Engineer: How does a nanobody grip a surface where small hydrophobic side chains and exposed backbone lie among acidic residues? The target is glucose-1-phosphate adenylyltransferase from Lactobacillales.

Target sequence: MEYIGEDNELHSRDRSWKIYSKNLIAPPNFITEEASVKNSLVVDGCFVSGKVNHSILSTNVQVKKDAEITDSFIMSGAIIGEGAKIKRAIVGENAVIGDGVEIDGTGKDVQVVGYNEVVGVPNED

Starting nanobody: DVQLQESGGGLVQAGGSLRLSCAASGSISSFYVVGWWRQAPGKEREFVARITSNGITRLADSVKGRFTISIDSAENTLALQMNRLKPEDTAVYYCFAFNSRNYWGQGTQVTVSS

The predicted pose of the binder on its target:
Amino acid sequence: MEYIGEDNELHSRDRSWKIYSKNLIAPPNFITEEASVKNSLVVDGCFVSGKVNHSILSTNVQVKKDAEITDSFIMSGAIIGEGAKIKRAIVGENAVIGDGVEIDGTGKDVQVVGYNEVVGVPNED
Amino acid sequence: DVQLQESGGGLVQAGGSLRLSCAASGSISSFYVVGWWRQAPGKEREFVARITSNGITRLADSVKGRFTISIDSAENTLALQMNRLKPEDTAVYYCFAFNSRNYWGQGTQVTVSS
Repeated sequence: MEYIGEDNELHSRDRSWKIYSKNLIAPPNFITEEASVKNSLVVDGCFVSGKVNHSILSTNVQVKKDAEITDSFIMSGAIIGEGAKIKRAIVGENAVIGDGVEIDGTGKDVQVVGYNEVVGVPNED
Repeated sequence: DVQLQESGGGLVQAGGSLRLSCAASGSISSFYVVGWWRQAPGKEREFVARITSNGITRLADSVKGRFTISIDSAENTLALQMNRLKPEDTAVYYCFAFNSRNYWGQGTQVTVSS
């Protein structure tokens, strides 16, 4: 309900005014009591229950309880499972990282999980 | 532990259709991935289709255009609609679910006759 406060005072003269929803933009973030977000950019629509530090979360990312994300770019729609640890990584659009999965690019190369990739399932080919 | 139960298998003529269902002891939407694998006699278990909790589907090339995977939230079931069935689709079909562990059902037999 992005427009709750805006309607009360603007409708004192409403009759012919058109109301067009702008809910085509992602909804606001939901950051839980347990979450910590530091030095990070969190785009609209994210649900964050874990720790996020020095990272970018794109639209509609889900960070489950006890997950930890550091120095990483998490692309739109990705799901980071409970207790997963993501460091120095790029997680592609709509990728799914299972609970407790560790992806750690510390050292040499940034780790990359591809678009629509699921980590932790049997071979799909 | 999670229990998965398949239903809807059976004998069908080539060109026919079947709809498989999988019920979970917990909420099916609580898994990050749910899907179907199958195993024909003498072969390894192979991927058929899966859907993620954010709604992204993937189907094996051999079934694209013929099979559709979906979740029925009201019935708390995973479904596989199988159309234009071929004899090579004959297999035991296993429901699969994933969050931190891989969960498998017992399997349901699908037999496609010529």

Analyst: It has to cover greasy patches while giving buried polar groups partners. All structures and outcomes here are computed, not measured. Numbering runs sequentially along each chain, without an antibody scheme.

Engineer: Take R58D/F98I. Binder Arg58 forms salt bridges with target Glu124 and Asp125, and binder Phe98 lies against target Gly98, Gly120 and Val121.

Analyst: It ranks far lower than the start, with no reliable pose. Charge repulsion or the lost ring could be responsible.

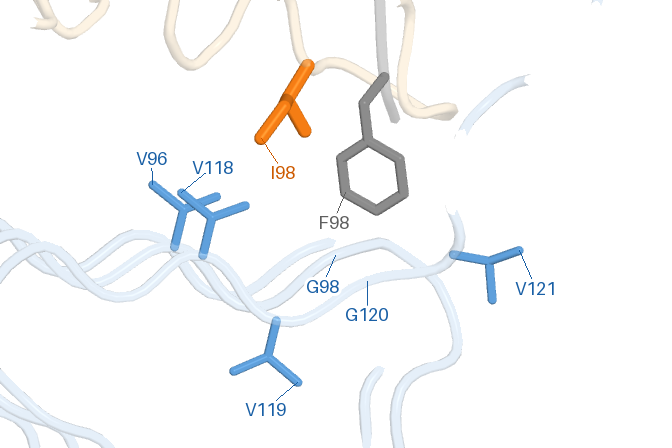
F98I near target Gly98, Gly120 and Val121, with the old side chain gray, the new orange and target residues blue. The close-ups each come from a single predicted structure, whose polar contacts are dashed; some don't hold up in repeat predictions, and the text doesn't count them.

Engineer: What about R58K/N99K? Besides that arginine, it replaces binder Asn99, which hydrogen-bonds to target Asp99, backbone to backbone.

Analyst: The pair is predicted to be tolerated, scoring about level. Lys58 keeps target Glu124 but loses Asp125, while Lys99 retains the backbone bond and adds a salt bridge to target Glu82. Gain and loss may cancel. The baseline stays.

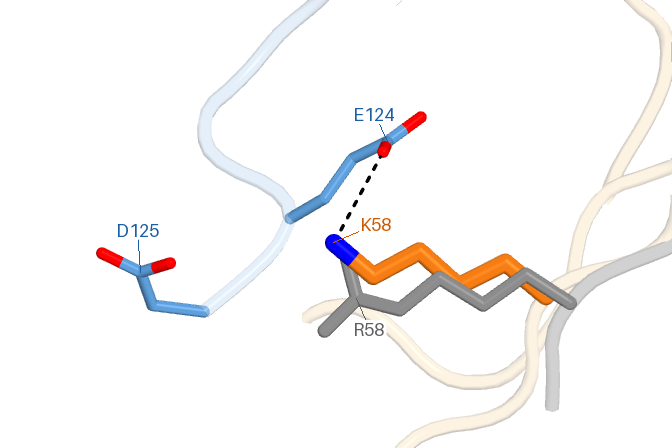
R58K beside target Glu124 and Asp125.

Engineer: And T52N, where the binder's CDR2 threonine rests on target Val96?

Analyst: It ranks higher and becomes the baseline. Asn52 only grazes target Asn94 and Val96, but binder Val33 now meets Val96, and binder Arg50 adds packing on target Val118 and a hydrogen bond to Asn116. Other packing is lost, including binder Asn54 on target Ile79, so the benefit may come from neighbours resettling.

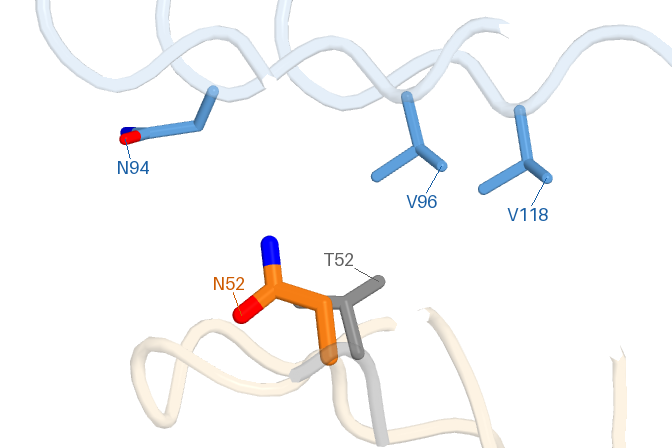
T52N with target Asn94, Val96 and Val118.

Engineer: How does N54D/N102E fare? Binder Asn54 hydrogen-bonds to the target's Gly77 backbone, and binder Asn102 skims target Gly120, Val121 and Pro122.

Analyst: It scores far below the baseline, without a dependable pose. Aspartate lacks the amide's hydrogen-bond donor, and both changes add negative charge near an acidic target. Either could matter.

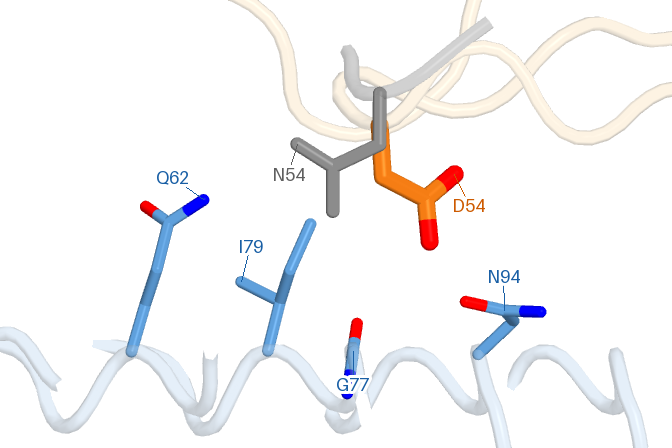
N54D laid onto the earlier pose, near target Gln62, Gly77 and Ile79.

Engineer: What of I56G? The binder's isoleucine sits against target Asn94.

Analyst: That ranks lower. Gly56 merely brushes target Asn116. Binder Asn52 and Asn54 gain contacts, but binder Val33 loses target Val96 and binder Arg50 loses Val118. A side chain here probably helps seat the loop.

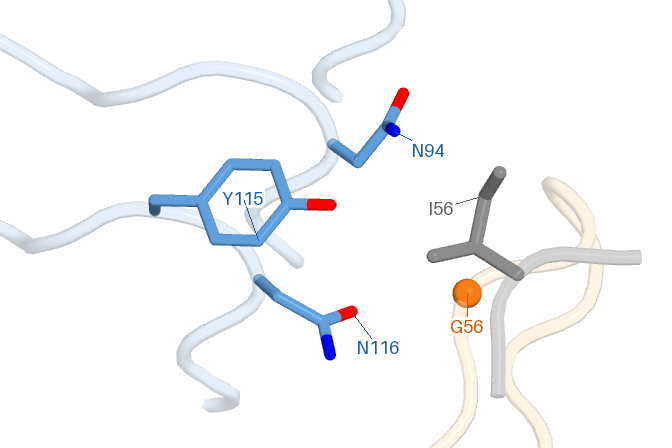
I56G near target Asn94 and Asn116.

Engineer: Consider R50N/N52G. Binder Arg50 hydrogen-bonds to target Asn116, packs on Val118 and pairs with Glu124, while binder Asn52 just grazes Asn94 and Val96.

Analyst: This is far inferior by the score, and no convincing pose emerges. The arginine's contacts look the larger loss, though the changes aren't separated.

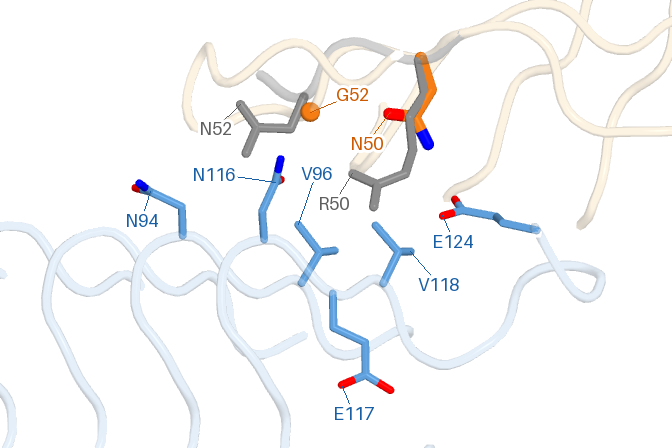
R50N/N52G laid onto the earlier pose, with target Asn94, Val96, Asn116 and Glu124.

Engineer: And N54S, at the binder residue bonded to target Gly77?

Analyst: It is predicted to weaken binding greatly. Ser54 holds no steady contact, and binder Asn99 loses its backbone bond to target Asp99. Serine may be too short to anchor the loop.

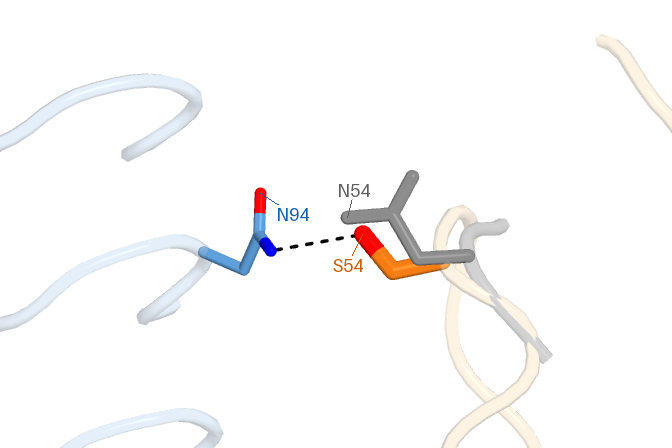
N54S near target Asn94, with the old binder laid onto the new pose.

Engineer: What about R50N/N102W, replacing the binder arginine on target Asn116, Val118 and Glu124, and the asparagine skimming Gly120 to Pro122?

Analyst: It ranks far lower and finds no trustworthy pose. The lost salt bridge could explain that, but so could tryptophan's bulk.

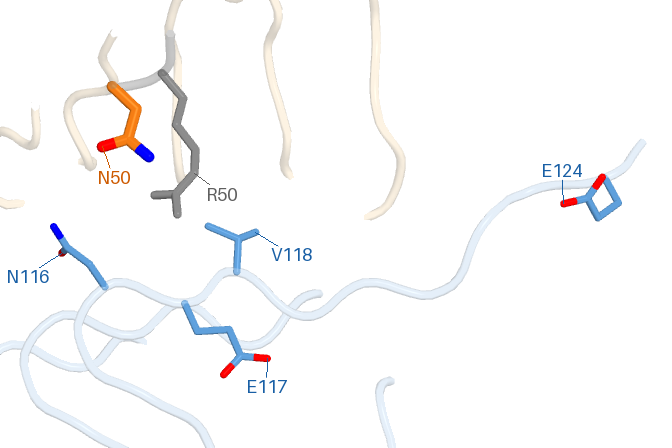
R50N with target Asn116, Val118 and Glu124.

Engineer: Then R50H alone, at the same arginine?

Analyst: It scores far below the baseline, with its placement uncertain. Histidine is shorter and mostly neutral, so it probably cannot span target Asn116 and Glu124.

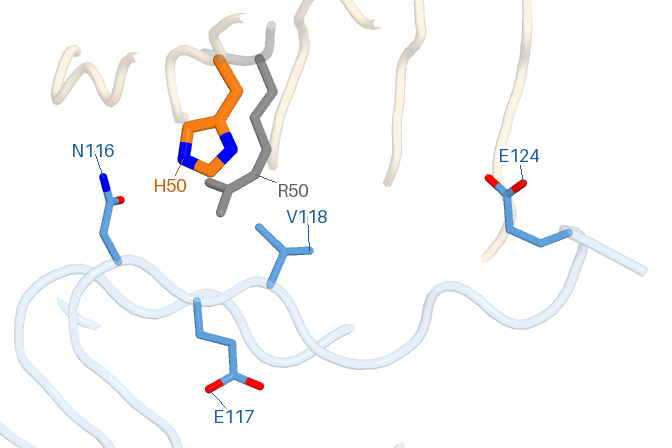
R50H with target Asn116, Val118 and Glu124.

Engineer: And R50Q, giving those target residues an amide instead?

Analyst: That is predicted to be severely damaging, again without a reliable pose. Glutamine can donate hydrogen bonds, which suggests arginine's charge or reach is also needed.

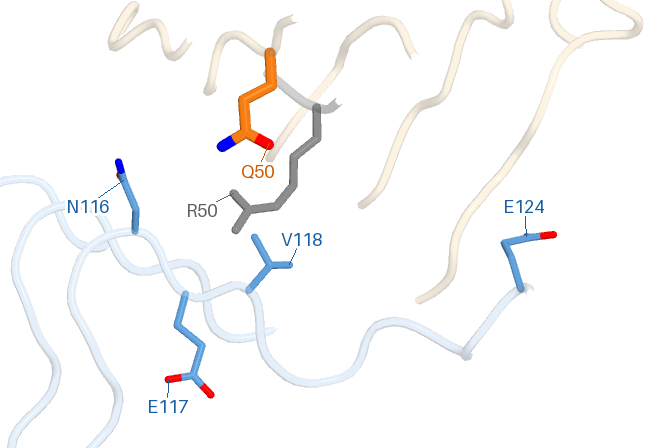
R50Q with target Asn116, Val118 and Glu124.

Engineer: How about F96I/N99Y? Binder Phe96 covers target Val121 and Pro122, and binder Asn99 has its backbone bond to target Asp99.

Analyst: The design ranks far lower. Ile96 hardly reaches target Pro122, Tyr99 only brushes target Glu82 and Asp99, and binder Ser100 loses Asp99 too. Both positions lose their hold, so neither takes sole blame.

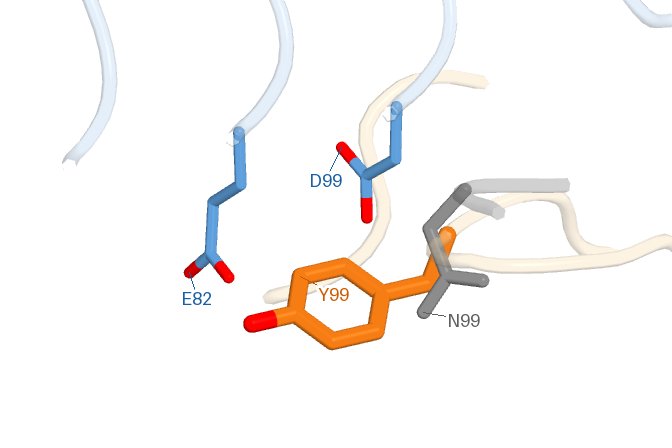
N99Y beside target Glu82 and Asp99.

Engineer: What does N102Y do, where the binder's asparagine skims target Gly120 to Pro122?

Analyst: It is inferior by the score. Tyr102 just grazes target Val118. Binder Arg101 gains a salt bridge to target Asp125 and binder Phe98 meets target Val96, but binder Phe47 and Arg50 lose Glu124. The ring may displace the target's tail.

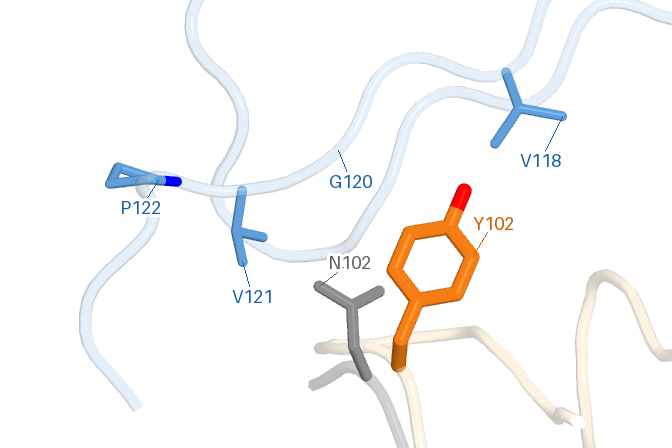
N102Y near target Val118, Gly120, Val121 and Pro122.

Engineer: And N54G, removing the binder side chain bonded to target Gly77?

Analyst: It scores below the baseline, though less steeply than serine. Gly54 makes no lasting contact, again suggesting that the amide matters. The contacts don't settle why glycine costs less.

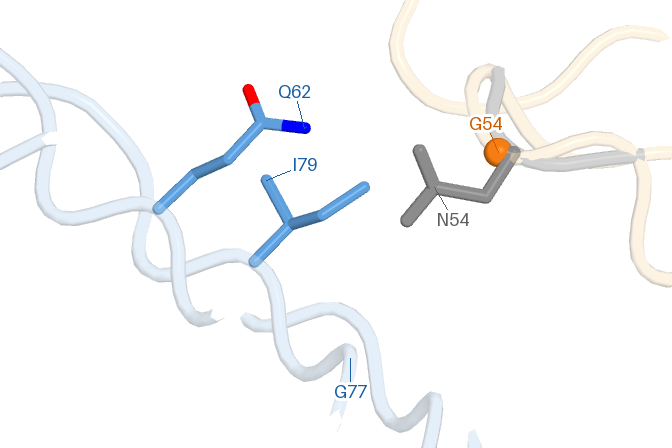
N54G near target Gln62, Gly77 and Ile79.

Engineer: Take R50M/I56N, replacing the binder's arginine on target Asn116, Val118 and Glu124, and its isoleucine on Asn94.

Analyst: It ranks far lower, with no credible pose. Methionine offers length without charge or donors, which fits the other Arg50 replacements, though Asn56 may contribute.

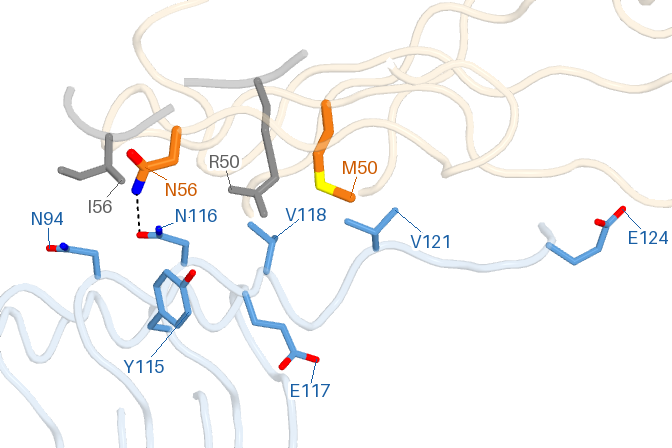
R50M/I56N with target Asn94, Asn116, Val118 and Glu124.

Engineer: What about F98Q? The binder's ring now covers target Gly98, Val118, Gly120 and Val121.

Analyst: It is predicted to weaken binding sharply, and the pose is unresolved. Glycines leave a shallow surface that a flat ring probably covers better than a flexible, polar side chain.

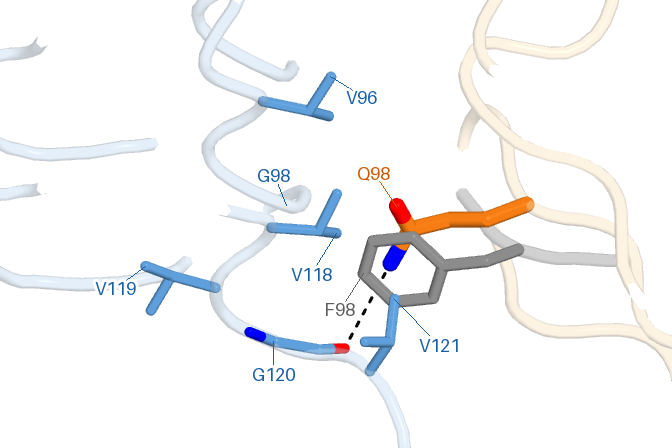
F98Q over target Gly98, Val118, Gly120 and Val121.

Engineer: And I56V/R58K? Binder Ile56 touches target Asn94, and binder Arg58 pairs with Glu124 and Asp125.

Analyst: It ranks higher, and both changes join T52N in the baseline. Val56 still packs on target Asn94, and Lys58 keeps only the Glu124 bridge. These contacts don't explain the gain, and neither change appears alone.

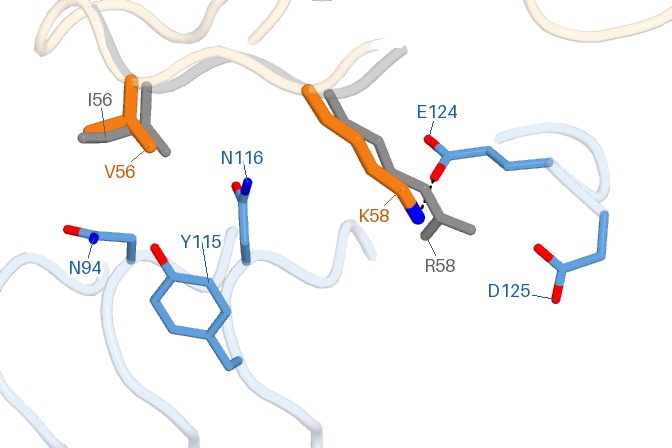
I56V/R58K with target Asn94, Glu124 and Asp125.

Engineer: How does S53R/F98I fare? Binder Ser53 grazes target Ile79, and binder Phe98 covers that glycine and valine patch.

Analyst: It scores far below the new baseline, lacking a dependable pose. Every Phe98 replacement does likewise, pointing to the ring, although Arg53 could also crowd the interface.

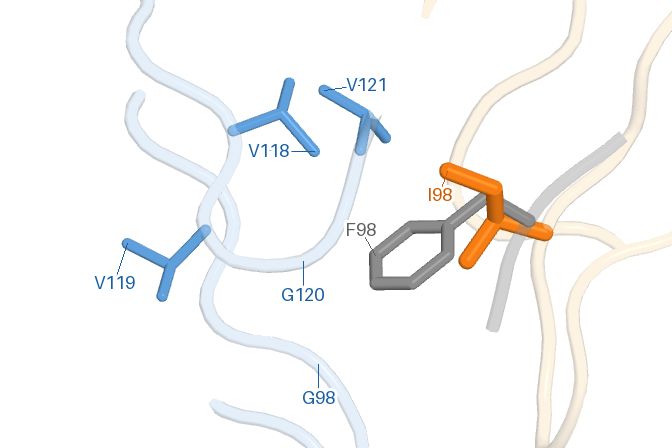
F98I laid onto the earlier pose, over target Gly98, Val118, Gly120 and Val121.

Engineer: What of V56H, at the binder's valine against target Asn94?

Analyst: It is far inferior by the score. Yet His56 packs on and hydrogen-bonds to target Asn94, and binder Asn52 gains target Val96 and Asn116. Binder Asn54, however, loses a hydrogen bond the baseline makes to target Gln62. The ring may shift the loop, and added contacts need not mean a better fit.

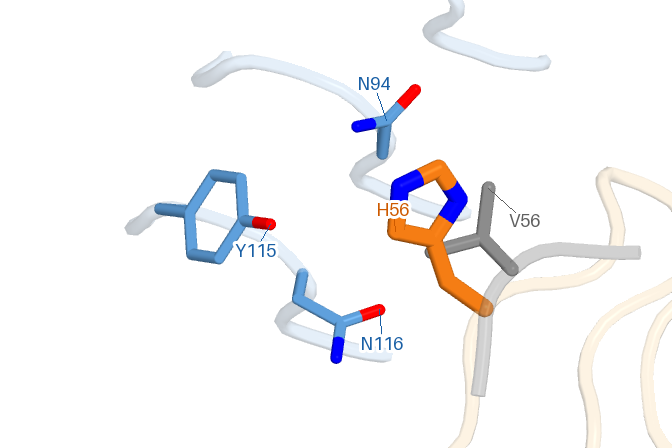
V56H near target Asn94, Tyr115 and Asn116.

Engineer: And N99R, where binder Asn99 holds target Asp99 through the backbone?

Analyst: It is predicted to strengthen binding greatly and is carried forward. Arg99 keeps the backbone bond, packs on target Asp99 and forms salt bridges with both Glu82 and Asp99. Its broad, charged tip probably suits this acidic pair, whereas lysine, alongside R58K, bridges only to Glu82.

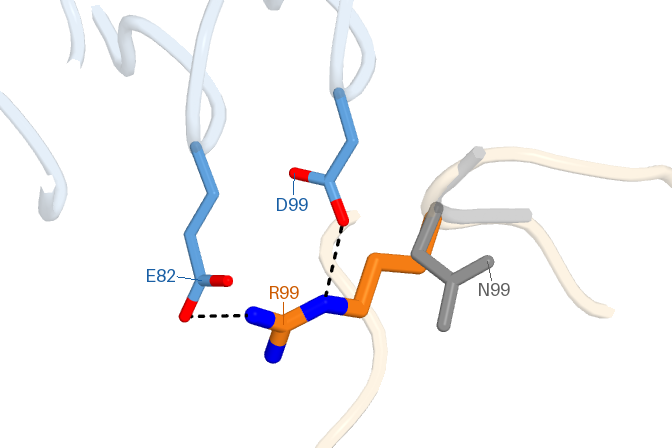
N99R beside target Glu82 and Asp99.

Engineer: Which design is best overall?

Analyst: T52N/I56V/R58K/N99R, which ranks far higher than the start and has a confidently predicted interface.

Final sequence: DVQLQESGGGLVQAGGSLRLSCAASGSISSFYVVGWWRQAPGKEREFVARINSNGVTKLADSVKGRFTISIDSAENTLALQMNRLKPEDTAVYYCFAFRSRNYWGQGTQVTVSS

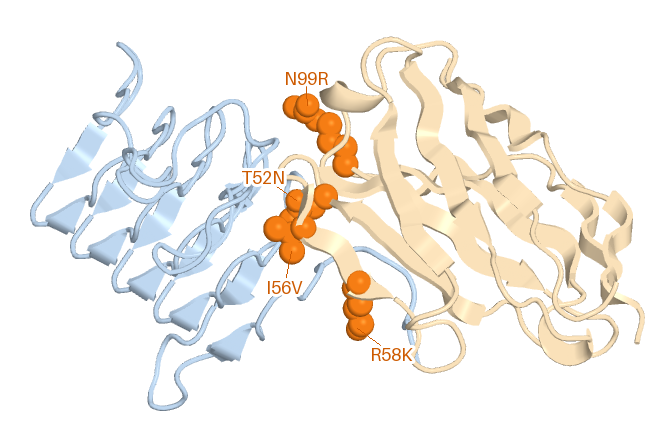
The final complex, with the target pale blue, the binder pale orange and side chains that differ from the start as orange spheres.

Engineer: So what does this target want?

Analyst: The predictions favor positive charges flanking an aromatic centre. Binder Arg99 meets target Glu82 and Asp99, while binder Arg50 and Lys58 meet Glu124, with Arg50 also bonding to Asn116. Between them, binder Phe98 covers the glycine and valine patch, and binder Phe96 covers target Val121 and Pro122. Binder Tyr32, Trp37 and Trp104 add packing, but are never varied.

In the binder's CDR2, the predictions favor asparagine at 52, an asparagine at 54 reaching target Gln62 and Gly77, and a compact branched side chain at 56. They disfavor replacing Arg50 or Phe98, shrinking Asn54, glycine or histidine at 56, and tyrosine at 102. Added acidic residues also look unpromising, though they appear only in paired changes.